# Substitutions in an antibody Fv against an iron-only hydrogenase system regulator

Our target is a bacterial iron-only hydrogenase system regulator, possibly just one domain of it.

Target sequence: MKHSTIMAILIDQRTDAAPEVQKVLTDNGCLISTRLGMHESSSCAEEGMIILDLVGSQAEVAELQEALTEIEGVKVKSMELDFE

Starting Fv, numbered sequentially along each chain: VH: DVQLQESGPSLVKPSQTLSLTCSVTGDTDTFAGFSWIRKFPGNRLEYMGYVFVNGNTGYNPSLKSRISITRDTSKNQYYLDLNSVTTEDTATYYCANFSLKYWGQGTLVTVSA VL: DIVLTQSPATLSVTPGNSVSLSCRASQSVGTRVHWYQQKSHESPRLLIKAASTLMSGIPSRFSGSGSGTDFTLSINSVETEDFGMYFCQQTYDEIRTFGGGTKLEIK

Structure prediction before any mutation:
């Protein structure tokens, strides 16, 4: 059975969280099939929210989620979608 | 701040079920799940298993026939049941978040007749 | 099971000297090894994440290195509050495992 995991990452741009988020995503690149970055309307250079389509086990996704949650200024939620 | 606290009996008789509760406070709505770990006399740590907030679990194979980890997300509580205990299960039991950054203070459980 | 072998089992050191603690994995785990300190009557404390990332609030005299199967925790100029148990832990597998620990004690 196929399933999909979508993860949303919200970054408080008043903090220096973005480089740490990027490092975590790079270190977990094998889990990420698609990445969509979103900028706030007043900032062209930094993503305020990132959407990921993930491959991997639930435990691998959970490790990524908690690594991101440890970063000050970052909120993370994930959602699993499947036909069963 | 995130805080975890273990509670339950400190003495359990052989063949009974050891039941512990982890009570969690603070902003944990982005956490994926919670884990149980125990420390034996002699300072050996054993990862027992985890439960995710959606209820899915993973157990250490050495415990798989005896262990159950459950949760009640409305109370933000996570539970450990270990069946058919023996004196070899005497240990300090800890709960922690899935990534093991936040730990409870631990509770010593002695299994003896 | 991925077995983590820590050496030495006990390390006696005079405060001010530097030490290195070893953790060897039975198979490659990438950089998914983490280091914990546990002092008497306390809960484990995460020091180093992902082999080399120092956690916030941990003194800079602690550092970690390694990848694959061989990992090292280094403590430059050991202080008296550093004595206690040190554990490595892997997260490559769904069920994490810990090493047997290294006891750091005063010489």
């Amino acid at each position: 059975m196929k399933h999909s995991t979508i993860m949303a990452i919200l970054i408080d741009q008043r903090t220096d969280a973005a480089p740490e988020v990027q490092k975590v995503l790079t270190d977990n690149g094998c889990l990420i099939s698609t990445r969509l970055g979103m900028h706030e309307s007043s900032s062209c250079a930094e993503e305020g929210m990132i959407i990921l389509d993930l491959v991997g086990s639930q435990a691998e996704v959970a490790e990524l989620q908690e690594a991101l949650t440890e970063i000050e200024g970052v909120k993370v939620k994930s959602m699993e979608l499947d036909f069963e | 701040d995130v805080q975890l606290q273990e509670s339950g009996p400190s003495l359990v008789k052989p063949s009974q079920t050891l039941s512990l509760t982890c009570s969690v406070t603070g902003d944990t709505d982005t956490f994926a799940g919670f884990s149980w770990i125990r420390k034996f006399p002699g300072n050996r740590l054993e990862y027992m298993g985890y439960v995710f907030v959606n209820g899915n679990t993973g157990y250490n194979p050495s415990l798989k026939s005896r262990i159950s980890i459950t949760r009640d997300t409305s109370k933000n509580q996570y539970y450990l049941d270990l069946n058919s205990v023996t004196t070899e299960d005497t240990a300090t039991y800890y709960c922690a978040n899935f990534s093991l950054k936040y730990w409870g203070q631990g509770t010593l459980v002695t299994v003896s007749a | 099971d991925i077995v983590l072998t820590q050496s030495p089992a006990t390390l006696s050191v005079t405060p001010g000297n530097s030490v290195s603690l070893s953790c060897r994995a039975s198979q490659s785990v990438g950089t998914r090894v983490h280091w914990y300190q546990q002092k008497s009557h306390e809960s484990p404390r995460l020091l180093i994440k992902a082999a080399s990332t120092l956690m916030s609030g941990i003194p800079s005299r602690f550092s970690g290195s390694g990848s694959g199967t061989d990992f090292t925790l280094s403590i430059n100029s050991v202080e008296t509050e550093d004595f206690g148990m040190y554990f490595c832990q892997q997260t490559y597998d769904e069920i994490r495992t810990f090493g047997g620990g290294t006891k750091l004690e005063i010489k």

All structures and binding effects here are model predictions, so experiments could tell a different story.

## 1. VH T30K and F31I

We begin in CDR-H1, where T30 makes a backbone hydrogen bond with target Q65 and F31 rests against target T69. The candidate ranks better and becomes the current lead. Both new residues only graze the target, while VH Y102 gains a hydrogen bond to target E70. Lysine may suit this acidic surface, but we cannot credit either substitution alone.

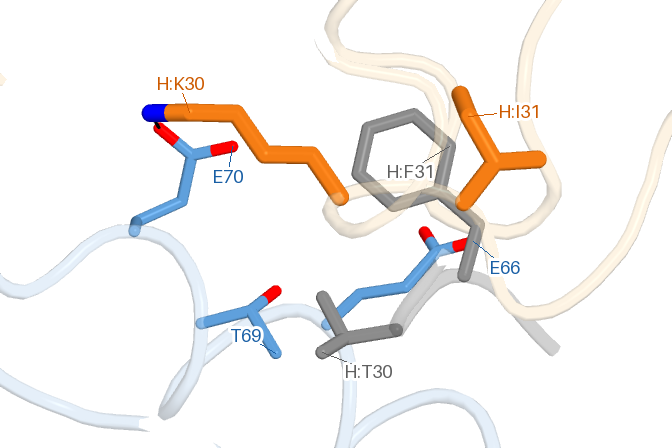
VH T30K and F31I near target E66, T69 and E70, with the old binder laid onto the new pose, old side chains gray, new ones orange and target residues blue. Each close-up shows one of several predicted models, with close polar atoms joined by dashes; only those that persist from model to model count as bonds in the text.

## 2. VH A32D and F98H

A32 sits against target A62 and E66, while F98, in CDR-H3, covers target A59, A62 and E63. Changing both is computed to be strongly unfavorable. No reliable pose emerges, though an acid beside E66 and a more polar ring over the alanines are plausible liabilities.

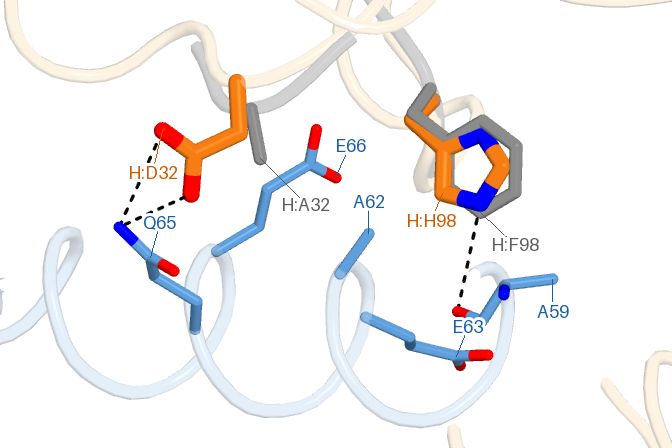
VH F98H and A32D with target A59, A62, E63, Q65 and E66.

## 3. VH A32T and N56Y

Here A32, beside target A62 and E66, changes along with CDR-H2's N56, which hydrogen-bonds to target Q58. The pair ranks worse. T32 adds a hydrogen bond to E66, but VH G33 loses its own, and Y56 merely leans on Q58. Extra bulk may disturb the fit.

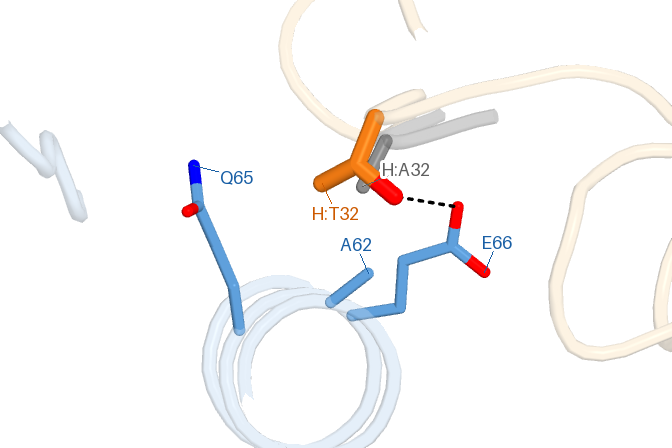
VH A32T with target A62, Q65 and E66.

## 4. VH F52W and S99E

F52, in CDR-H2, lies across target Q58, A59 and A62, and S99, in CDR-H3, hydrogen-bonds to target E66. We get a much poorer predicted binder, with no dependable pose. Tryptophan may crowd the site, and glutamate could repel E66.

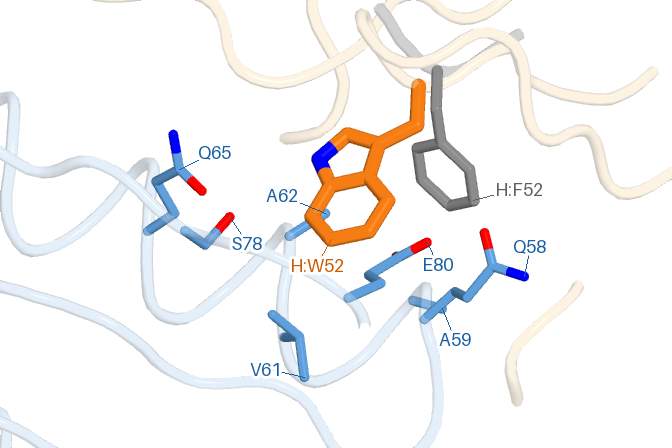
VH F52W with target Q58, A59, V61, A62, Q65, S78 and E80.

## 5. VH Y102L

Y102, at the end of CDR-H3, touches and hydrogen-bonds to target E70. With leucine, the ranking is essentially unchanged, and we keep the current lead. L102 has no lasting target contact, which suggests that this bond is dispensable.

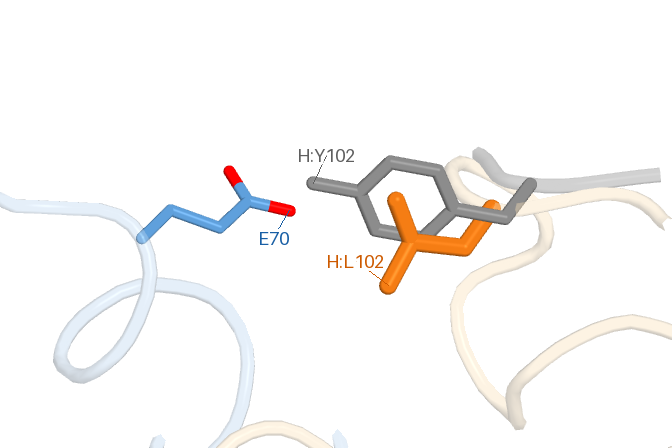
VH Y102L with target E70.

## 6. VH F52L

Now we change only F52, the ring over target Q58, A59 and A62. This candidate is expected to be a stronger binder, and it takes over as the current lead. L52 touches just Q58, which gains hydrogen bonds with VH Y50 and T57 while losing one with VH N54. The smaller side chain probably lets the loop settle differently around that glutamine.

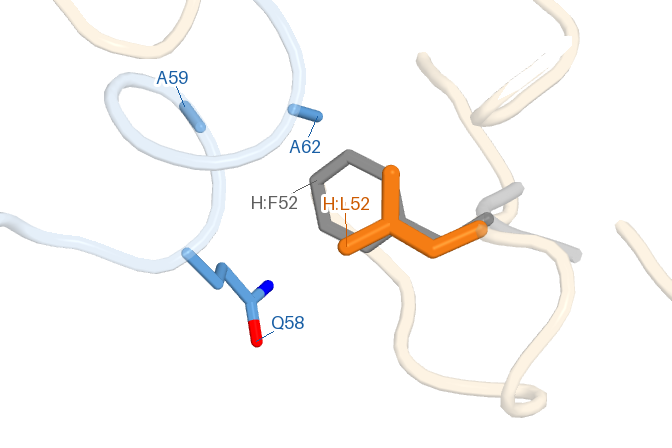
VH F52L with target Q58, A59 and A62.

## 7. VH F98V and S99H

F98 covers target A59, A62 and E63, and its neighbor S99 hydrogen-bonds to target E66. Replacing them ranks far worse. V98 no longer reaches A59, and H99 keeps only the backbone bond to E66. Lost nonpolar coverage, the missing serine hydroxyl or both could be responsible.

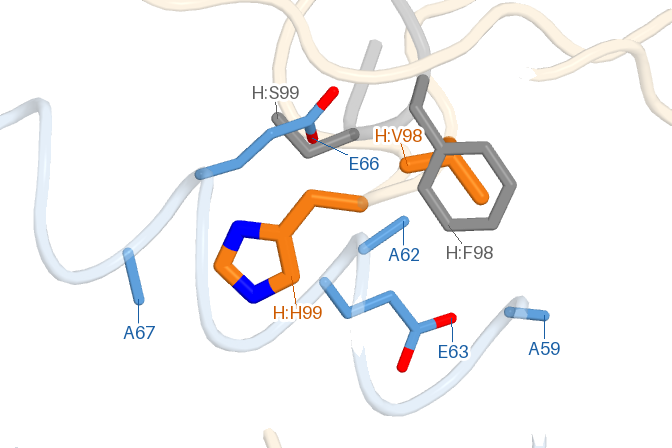
VH F98V and S99H with target A59, A62, E63, E66 and A67.

## 8. VH L52H and F98K

L52 touches target Q58, and F98 lies over target A59, A62 and E63. The result is expected to be a much weaker binder. Its pose is too uncertain to read, but both substitutions put polar groups where hydrophobic ones met the helix.

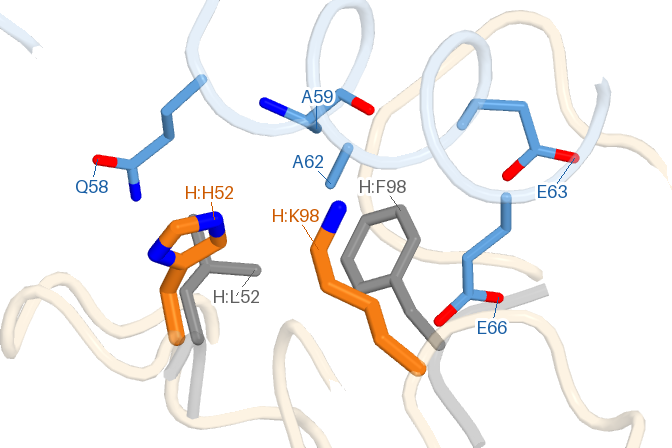
VH F98K and L52H, laid onto the earlier design's pose, with target Q58, A59, A62, E63 and E66.

## 9. VH G33M, Y50D and Y102E

Each original residue makes a hydrogen bond with the target: G33 to E66 through backbone, Y50 to Q58, and Y102 to E70. Together, the substitutions are computed to be highly unfavorable. The pose shifts, M33 presses against A62 and E66, and neither new acid holds a contact. Added bulk and negative charge are both suspects.

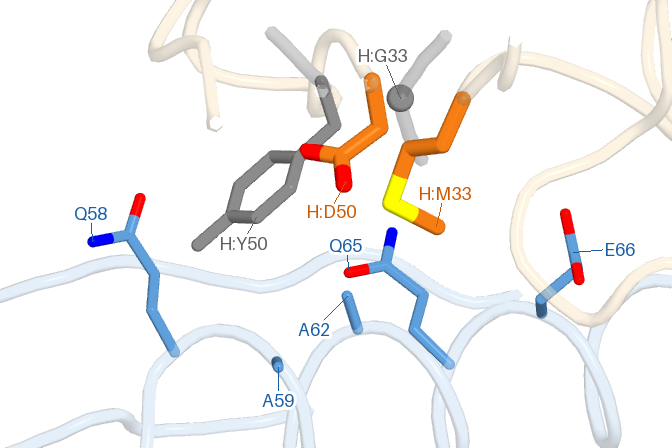
VH G33M and Y50D with target Q58, A59, A62, Q65 and E66.

## 10. VH D29P, N54S and F98S

D29, in CDR-H1, forms a salt bridge with target K75, N54 hydrogen-bonds to target E80, and F98 covers target A59, A62 and E63. This combination ranks far worse. P29 loses contact, S54 just brushes target Q58, and S98 retains only a backbone bond to target E66. Uncovering the alanines may be costly, though the other losses could contribute.

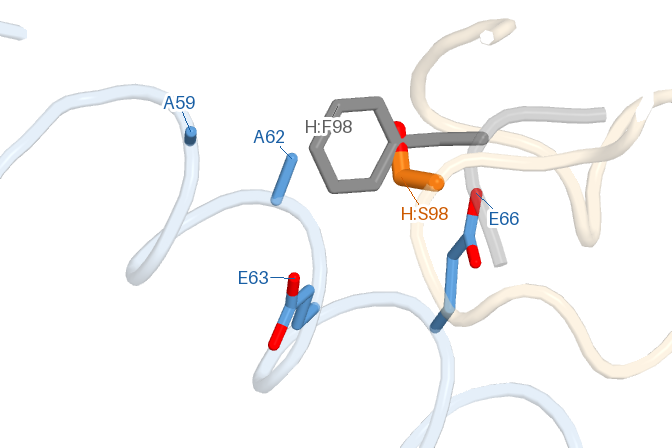
VH F98S with target A59, A62, E63 and E66.

## 11. VH N97S and S99D

Both of these CDR-H3 residues hydrogen-bond to target E66. The candidate is a far poorer predicted binder. S97 makes no stable contact, and D99 puts negative charge close to target E66 and E70. We have probably traded hydrogen bonds for repulsion.

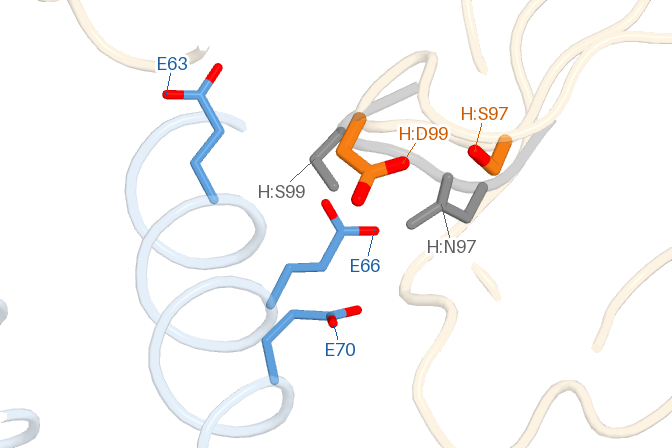
VH S99D and N97S with target E63, E66 and E70.

## 12. VH N56L and S99F

N56 hydrogen-bonds to target Q58, and S99 to target E66. Making both hydrophobic is computed to be very unfavorable. L56 still touches Q58, but that residue loses its bonds with VH Y50 and T57. F99 meets target E63 and E66 and keeps the backbone bond, yet it has no hydroxyl to offer, which may matter beside a carboxylate.

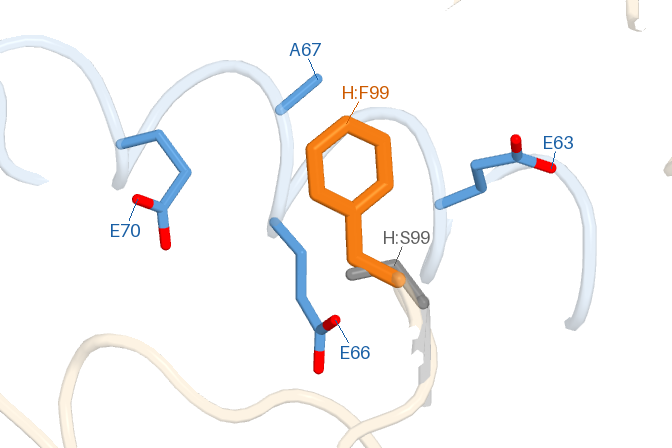
VH S99F with target E63, E66, A67 and E70.

## 13. VH D29E

We return to D29 and its salt bridge with target K75. Lengthening the acid is computed to be about neutral, so the current lead stays. E29 makes the same bridge, suggesting that either length will serve.

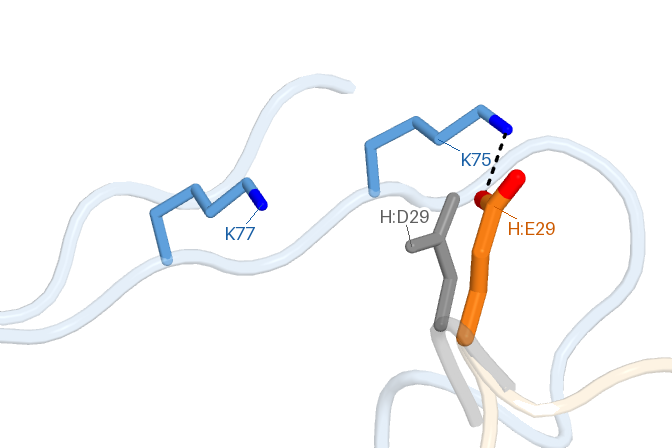
VH D29E with target K75 and K77.

## 14. VH K101Y

K101, in CDR-H3, lies against target E70 and forms a salt bridge with it. Tyrosine ranks about the same and is not carried forward. Its ring contacts target E66, A67 and E70, while VL R32 and T91 gain polar contacts with target E63. These may offset the lost bridge.

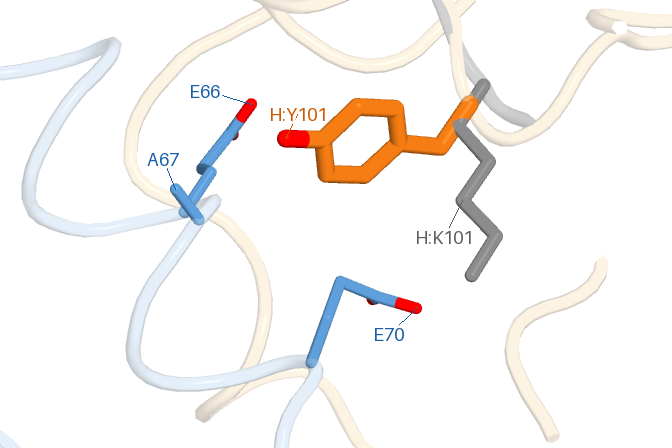
VH K101Y with target E66, A67 and E70.

## 15. VH N56D

N56 hydrogen-bonds to target Q58. With aspartate, we have a comparable predicted binder, and the current lead remains. D56 only skims Q58, so the original bond appears not to be essential.

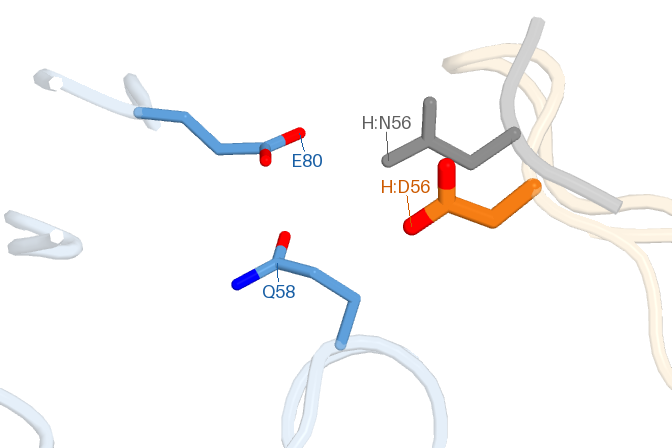
VH N56D with target Q58 and E80.

## 16. VH G33N and S99K

G33 and S99 both hydrogen-bond to target E66, the glycine through backbone. This pair ranks far worse, and no trustworthy pose is found. Lysine might seem a natural partner for glutamate, but there may be too little room for one or both larger residues.

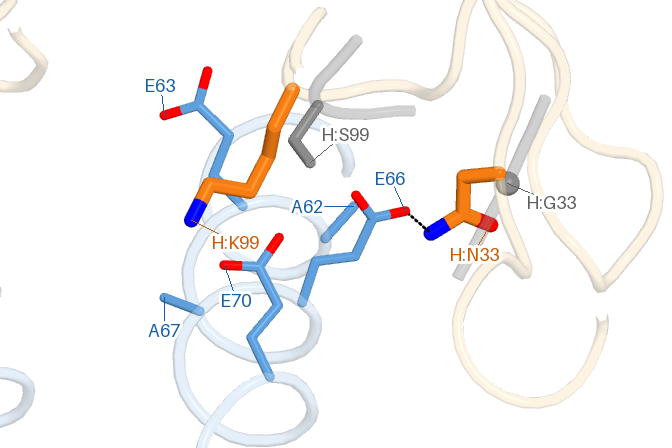
VH S99K and G33N with target A62, E63, E66, A67 and E70.

## 17. VH T57V

T57, in CDR-H2, makes a backbone hydrogen bond with target Q58. Valine leaves the ranking much as it was and is not adopted. The bond survives, presumably because it does not need threonine's hydroxyl.

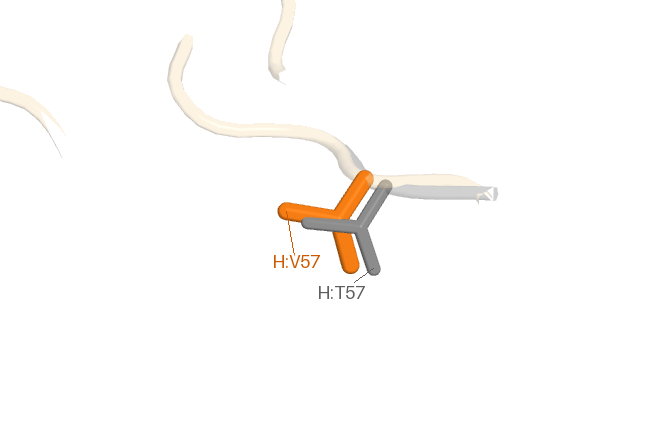
Close-up of VH T57V, with no target residue near enough to draw.

## 18. VH F34V, VH K101L and VL D93L

VH K101 forms a salt bridge with target E70, whereas VH F34 in CDR-H1 and VL D93 in CDR-L3 have no persistent target contact. This is a better predicted binder, and it becomes the current lead. L101 rests against E70, and the other two still make no stable contact. VL R32 gains a salt bridge with target E63, VH L52 reaches target A62, and VH G33 loses its bond to target E66. Removing an acid or subtly reshaping the loops may help, but the contacts do not single out a cause.

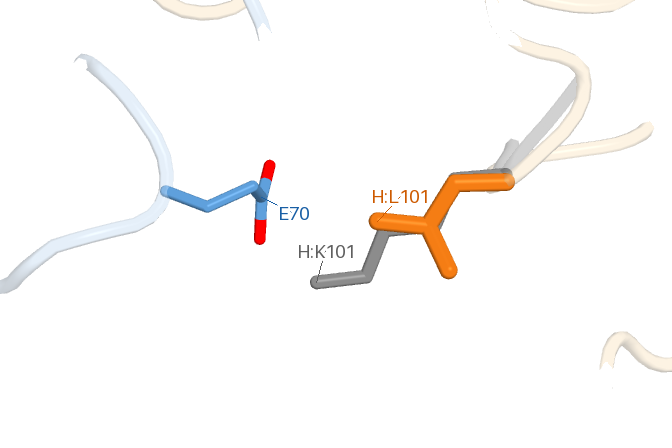
VH K101L with target E70.

## The resulting design

That candidate is our overall best. It ranks far better than the start, has a confidently predicted interface, and carries VH T30K, F31I, F34V, F52L and K101L with VL D93L.

Final Fv: VH: DVQLQESGPSLVKPSQTLSLTCSVTGDTDKIAGVSWIRKFPGNRLEYMGYVLVNGNTGYNPSLKSRISITRDTSKNQYYLDLNSVTTEDTATYYCANFSLLYWGQGTLVTVSA VL: DIVLTQSPATLSVTPGNSVSLSCRASQSVGTRVHWYQQKSHESPRLLIKAASTLMSGIPSRFSGSGSGTDFTLSINSVETEDFGMYFCQQTYLEIRTFGGGTKLEIK

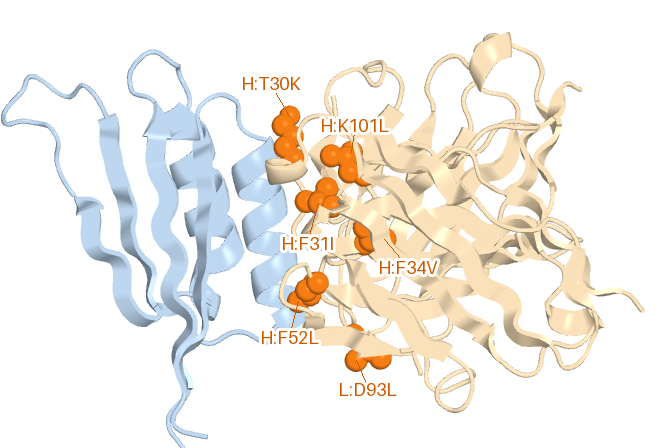
The whole final complex, with the target pale blue, the binder pale orange and side chains that differ from the start as orange spheres.

## What this target wants from a binder

The predictions favor a close fit along the target helix from Q58 to E70. At its center, target E66 is best met by compact, neutral hydrogen-bonding residues at VH N97 and S99, with small VH A32 and G33 alongside. Target A59 and A62 suit the hydrophobic ring of VH F98. Every candidate replacing F98 or S99 ranks far worse, although each carries other substitutions too.

Near target Q58, the predictions favor leucine over phenylalanine at VH 52, with hydrogen bonds from VH Y50 and the backbone at VH 57. Target E63 pairs with arginines at VL 32 and 96. The edges are more forgiving: VH 29, 56, 57, 101 and 102 each tolerate a single substitution, and target E70 seems not to need a salt bridge.

What the predictions disfavor is crowding around target E66, acids facing the target's glutamates, and giving up the hydrophobic cover over its alanines.